Interviewer: The target is bacterial ribosome-binding factor A: MDYKRADRVSDLLREEIAQILLKDIKDPRIGFVTITDVEVTDDLRQARVFFSMVESDRELEKTTKGLNSASSYIKKKLGKRLRMRYIPDIVFKFDSSLRYGSHIDSILEGLKRTVSD

The starting nanobody, numbered sequentially along its chain, is: EVQLVESGGGLVQPGGSLRLSCAASGFTFDESLMSWVRQAPGKGLEWVATISDDGSTTDYVDSVKGRFTISRDNAKKSLYLQMNSLRAEDTAVYYCAKTVRGTKFIVVNYRGQGTLVTVSS

A model of the two together, with the target as the first chain:
């Protein structure tokens, strides 16, 4: 019903999440990260932030830990910036080869499980 | 509506050169930080280069410094990437992107469908 409103809200959330990442997230565990996409669910309960980096598996592990620790902070900052009924949960997803040509064939354990535990 | 259309990709031998172009529309190009990003087979997106809105500042990933040059023409709403001394590792789909950038993050707001660059003997 409100798909135009949802699109505008999704665009707003995408932009606000980007600003928080750029200005507020300073965790030294996080290496240089390219944010490739931000997908907000239709019910606006979750924002999936896809990221990529070319560095080693070691840097990926450190960055993933830093990003995971930032999720609740980003949600809190969104709550202060926006007047919304629900502030989405922030989930970081590593953008591996899953989006390359054969993404359907990404049988890899429900999307993107990296080996760097 | 934002549109970014890349062109200029192709097959080239190692050591060769290519010039990529991007036609932009649907946003205020001369106020936007623009980037090239690429995706090699089986890999995630890699940031390659960024140019400021007025063209005065550029930055590059270490692996392409000295070989690639990003440029823009704000009157033509066009972004360019001159690629010299190409290597097999540069094989990728190259995307023109409207981006914002901080010290540790680059965020791809929009990108085109890409143009394929293949570097092979």
């Amino acid at each position: 019903m409100d798909y135009k409103r949802a699109d505008r809200v999704s665009d707003l959330l995408r932009e606000e999440i980007a600003q928080i990442l750029l200005k507020d997230i300073k965790d030294p565990r996080i290496g240089f990260v390219t944010i490739t996409d931000v997908e907000v669910t239709d019910d606006l309960r979750q924002a999936r932030v896809f990221f990529s980096m070319v560095e080693s598996d070691r840097e990926l592990e450190k960055t993933t830990k830093g990003l995971n620790s930032a999720s609740s902070y980003i949600k809190k900052k969104l709550g202060k910036r926006l007047r919304m009924r629900y502030i989405p949960d922030i989930v970081f997803k590593f953008d591996s080869s899953l989006r390359y040509g054969s993404h359907i064939d990404s049988i890899l354990e429900g999307l993107k499980r990296t080996v760097s535990d | 509506e934002v549109q970014l259309v890349e062109s200029g990709g192709g097959l080239v031998q190692p050591g060769g050169s290519l010039r990529l172009s991007c036609a932009a529309s649907g946003f205020t190009f001369d106020e936007s930080l623009m980037s090239w990003v690429r995706q090699a087979p089986g890999k995630g997106l890699e940031w390659v280069a960024t140019i400021s809105d007025d063209g005065s500042t550029t930055d590059y990933v270490d692996s392409v410094k000295g070989r690639f040059t990003i440029s823009r023409d704000n009157a033509k709403k066009s972004l360019y990437l001159q690629m010299n001394s190409l290597r097999a590792e540069d094989t990728a789909v190259y995307y023109c992107a409207k981006t914002v950038r901080g010290t540790k993050f680059i965020v791809v707001n929009y990108r085109g469908q890409g143009t394929l660059v293949t570097v092979s003997s």

Designer: All structures and effects on binding here are computed predictions, not measurements.

Interviewer: Binder R101, in the CDR3 loop, grazes target L22 and F32, and binder G102 grazes L22. How would R101K/G102E fare?

Designer: Likely worse than the start, which remains the parent sequence. No reliable pose emerges, and neither edit can be blamed alone.

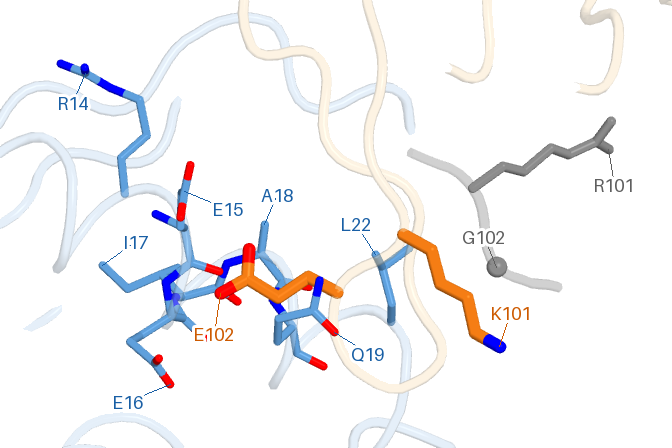
R101K/G102E overlaid on the parent pose near target E15, A18 and L22, with old side chains gray, new ones orange and target residues blue. In every panel, a dashed line is a polar contact in that particular model; some don't hold up in repeat predictions, and the text doesn't count them.

Interviewer: Binder K104 hydrogen-bonds to the target backbone, at I30 through its side chain and at V33 through its main chain. What does K104I do to affinity?

Designer: It lowers predicted affinity, leaving the pose uncertain. Isoleucine has no amine to offer I30, which may explain the loss.

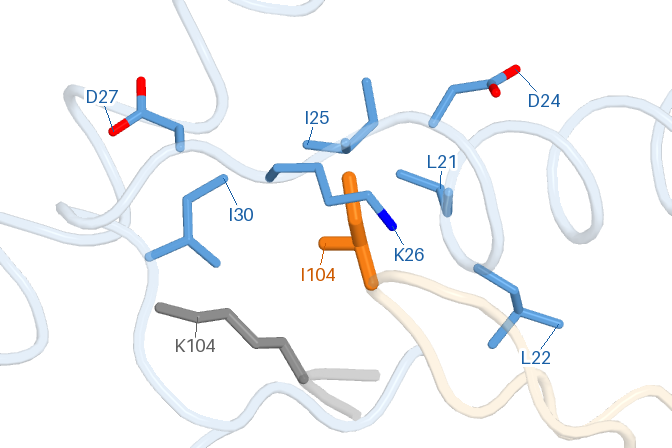
K104I overlaid on the parent pose near target I25, D27 and I30.

Interviewer: G102R/K104E replaces that lysine and the glycine beside target L22. Would it beat the parent sequence?

Designer: Probably not; it is predicted to fall short, with no dependable pose. Glutamate cannot donate lysine's hydrogen bond, though the arginine may also hurt.

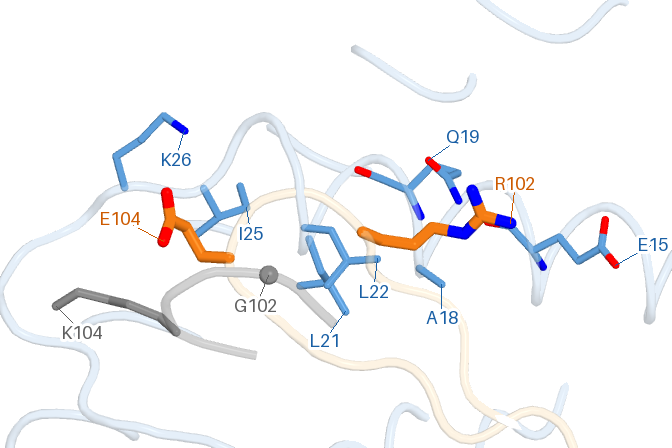
G102R/K104E overlaid on the parent pose near target L22, I25 and K26.

Interviewer: Binder V108 pairs backbones with target I35. How does V108I alter the interaction?

Designer: The modelled interaction is enhanced, so this mutant becomes the parent sequence. Isoleucine keeps the pairing and also rests against target T34, probably thanks to its extra carbon.

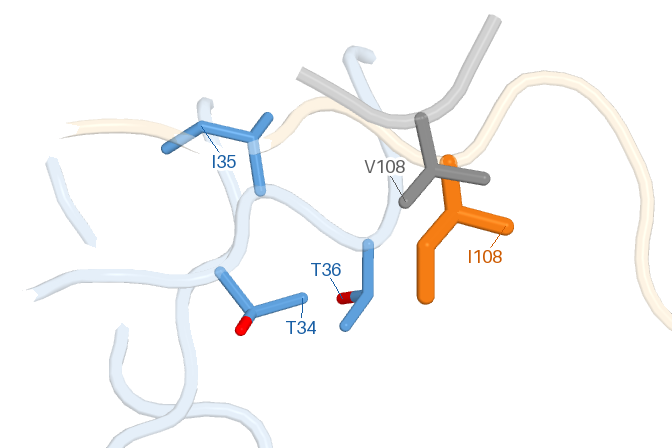
V108I beside target T34, I35 and T36.

Interviewer: Does G102K, at the glycine skimming target L22, weaken the interaction?

Designer: Yes, it is predicted to weaken it greatly. The pose is unresolved, but a long, charged side chain may sit poorly beside that leucine.

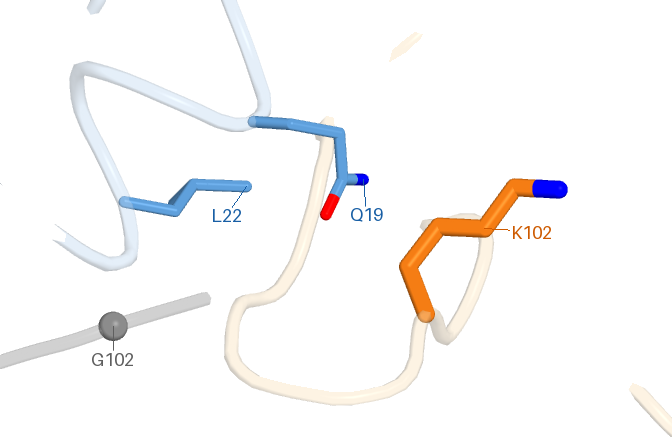
G102K overlaid on the parent pose near target Q19 and L22.

Interviewer: Binder K104 now bonds to the backbone of target D27 as well as I30 and V33, while binder I108 meets target T34 and I35. Could K104Q/I108D tighten the hold?

Designer: No, a far looser hold is expected, without a credible pose. Losing the lysine's charge and putting a carboxylate at a packing position could both contribute.

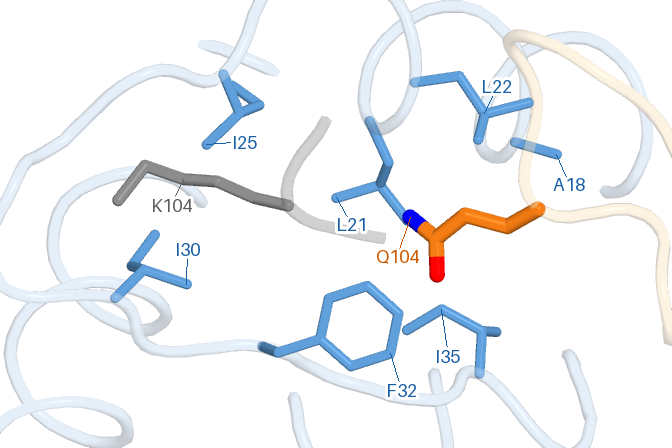
K104Q overlaid on the parent pose near target I25, I30 and F32.

Interviewer: How would K104P/V107I fare, changing that same lysine and the valine nestled against target A18, L22 and I35?

Designer: Likely far worse, and the binder cannot be placed reliably. Proline lacks both the amine and a backbone amide hydrogen, so it may disrupt the pairing, though V107I's share is unknown.

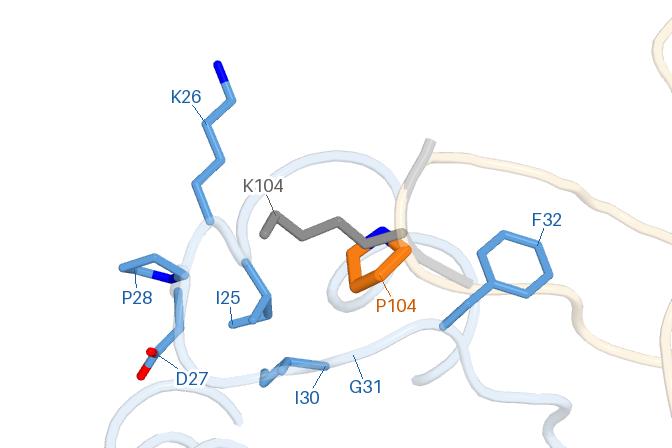
K104P beside target D27, I30 and F32.

Interviewer: Binder T103 brushes target F32. Binder I106 lies against target F32 and T34 and pairs backbones with V33 and I35. What does T103S/I106L do to affinity?

Designer: Computed affinity drops. Those contacts persist, but the pose shifts and the leucine also reaches the target's own I104 and L108. The contacts do not explain the drop.

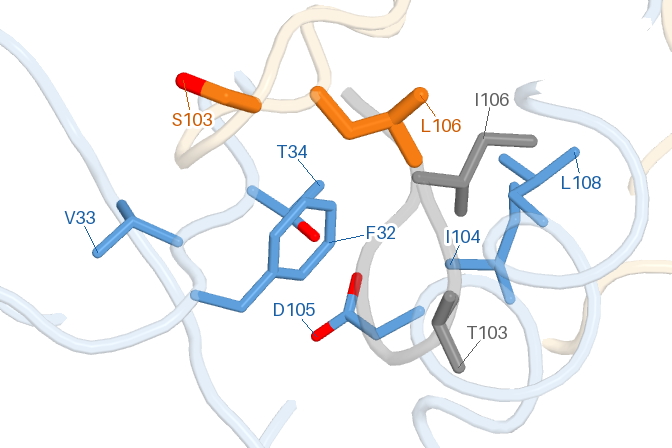
T103S/I106L near target F32, T34, I104 and L108, with the old binder overlaid on the new pose.

Interviewer: Binder F105 sits among target L21, I25, I30, V33, I35 and L67, whereas binder R101 only skims target L22 and F32. Would R101Y/F105N beat the parent sequence?

Designer: Probably not; it should fall far short, and no convincing pose is predicted. A small, polar asparagine probably cannot fill that hydrophobic pocket, although the tyrosine may cost something too.

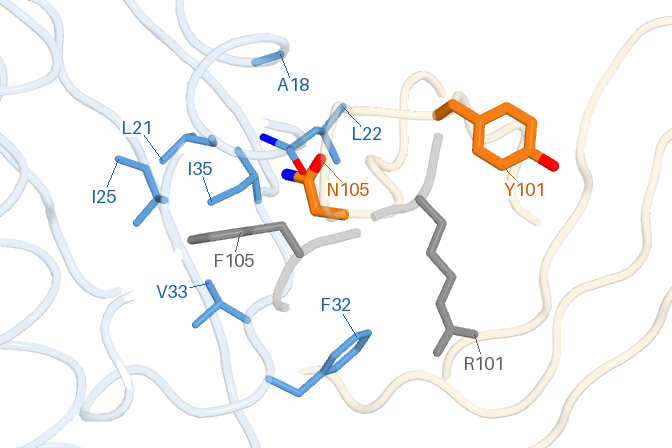
R101Y/F105N overlaid on the parent pose near target L21, I25, V33 and I35.

Interviewer: How does R101V, changing only that lightly touching arginine, alter the interaction?

Designer: The predicted interaction is sharply diminished, with no trustworthy pose. Such faint contacts do not account for this; perhaps the arginine supports the loop's shape.

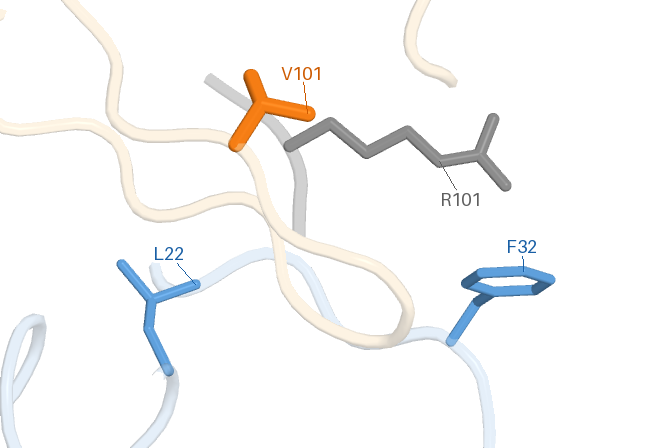
R101V beside target L22 and F32.

Interviewer: G102L/I108E replaces the glycine near target L22 and the isoleucine on target T34 and I35. Does it weaken the interaction?

Designer: Yes, severely in the prediction, and the placement is uncertain. As with aspartate, an acid may be ill suited to binder position 108, but neither appears without a second edit.

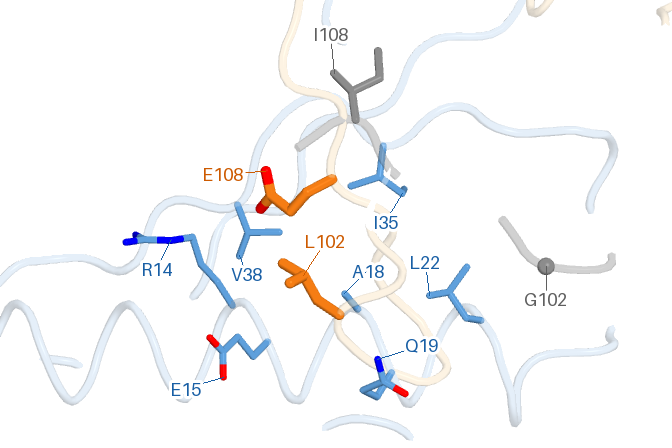
G102L/I108E overlaid on the parent pose near target A18, L22 and I35.

Interviewer: Binder V100 leans on target L22, and binder N109 has no consistent partner. Could V100S/N109H tighten the hold?

Designer: Yes, a tighter hold is predicted, and both edits join the parent sequence. The serine only grazes L22 and the histidine just reaches target E15, so the contacts leave the gain unexplained.

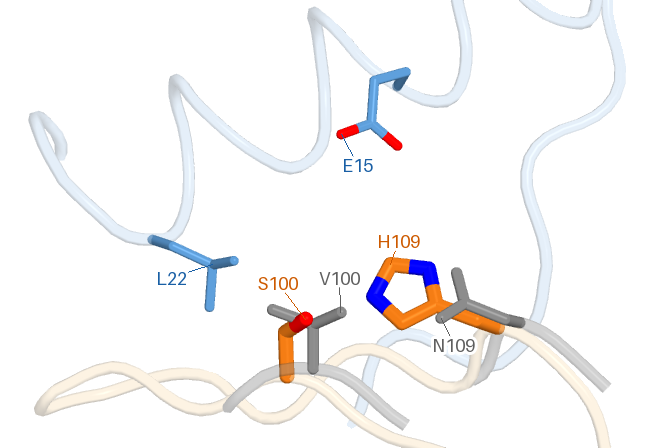
V100S/N109H beside target E15 and L22.

Interviewer: Binder S100 skims target L22, and binder K104 now lies against target K26 and I30, bonding to I30 and V33. How would S100R/K104R fare?

Designer: Likely worse than the parent sequence. Binder R100 forms a salt bridge with target E15 and presses on L22, while binder R104 keeps the hydrogen bonds but loses the packing. That loss may outweigh the salt bridge, though either edit could be responsible.

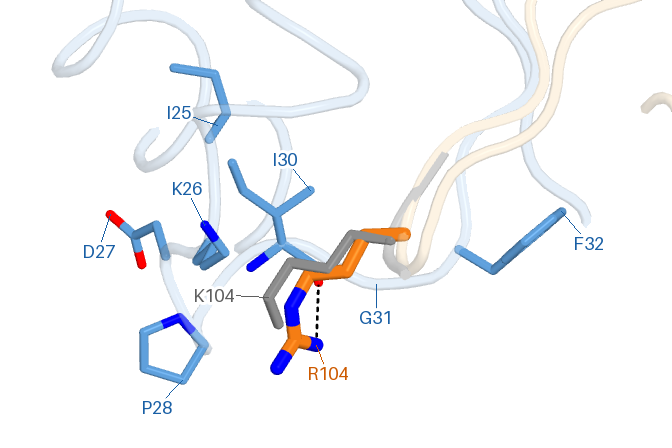
K104R beside target K26, D27 and I30.

Interviewer: What does G102N/I106L do to affinity, replacing the glycine by target L22 and the isoleucine running along target F32 to I35?

Designer: It raises predicted affinity, giving a new parent sequence. The asparagine rests on L22 and hydrogen-bonds to its backbone, and the leucine keeps the old contacts, although binder K104 stops packing against target I30. The new bond plausibly helps, since I106L also appears in a poorer mutant, but neither edit is isolated.

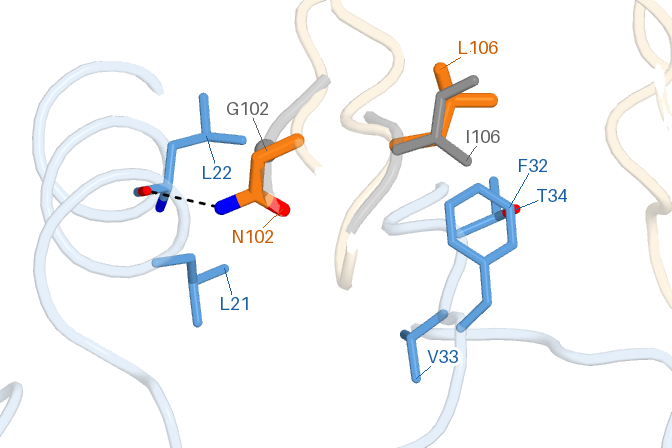
G102N/I106L beside target L22, F32 and T34.

Interviewer: Would N102E, replacing the asparagine bonded to target L22, beat that parent sequence?

Designer: Probably not; predicted binding falls far short, with no settled pose. Glutamate cannot donate a side-chain hydrogen bond to a backbone carbonyl and, like lysine earlier, probably brings an unwelcome charge beside the leucine.

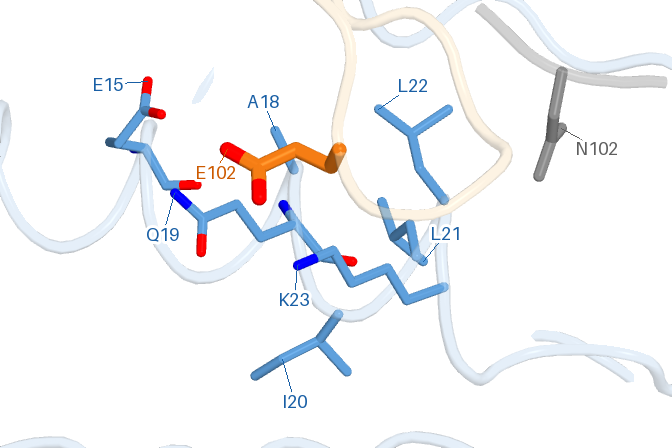
N102E overlaid on the parent pose near target Q19, L22 and K23.

Interviewer: Binder H109 now lightly touches target A18. How does H109V alter the interaction?

Designer: The computed interaction is greatly diminished. The valine's backbone gains a hydrogen bond to target R14, but binder W47 loses its contact with target F32. The edit may disturb how the framework sits on the target.

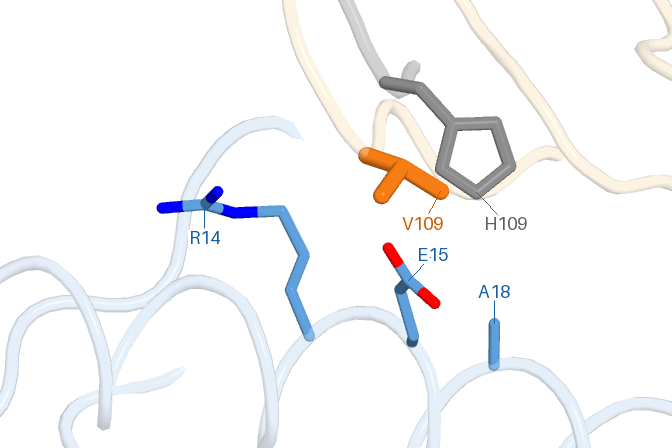
H109V beside target R14, E15 and A18.

Interviewer: Which design ranks highest overall?

Designer: The one carrying V100S/G102N/I106L/V108I/N109H. It is predicted to bind far better than the start, with moderate confidence in its modelled interface.

Its sequence is: EVQLVESGGGLVQPGGSLRLSCAASGFTFDESLMSWVRQAPGKGLEWVATISDDGSTTDYVDSVKGRFTISRDNAKKSLYLQMNSLRAEDTAVYYCAKTSRNTKFLVIHYRGQGTLVTVSS

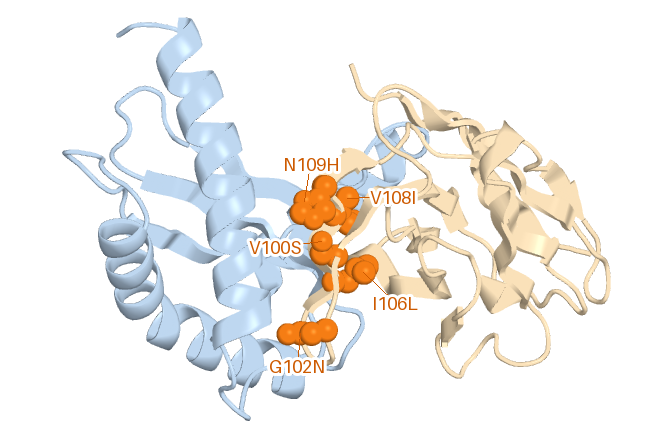
The whole final complex, with the target pale blue, the binder pale orange and the side chains that differ from the start as orange spheres.

Interviewer: What does this target want from a binder?

Designer: The predictions favor a CDR3 whose backbone at positions 104, 106 and 108 pairs with the target strand at V33 and I35, with hydrophobic side chains on both faces. Binder F105 fills the pocket around target L21, I25 and L67, and binder V107 covers target A18, L22 and I35. Binder L106 lies on target F32 and T34, and isoleucine at 108 reaches T34 better than valine. Framework L45, E46 and W47 add contacts with target T36, V54 and F32, respectively.

They also favor side chains that donate hydrogen bonds to the target backbone, namely asparagine at binder position 102 and lysine at 104. Binder R101 and H109 are worth keeping despite their faint contacts, since valine at either is predicted to cost a great deal. The things to avoid are charge at 102 and isoleucine at 104 and, less certainly because they come with other edits, acids at 108, proline at 104 and a small polar residue at 105.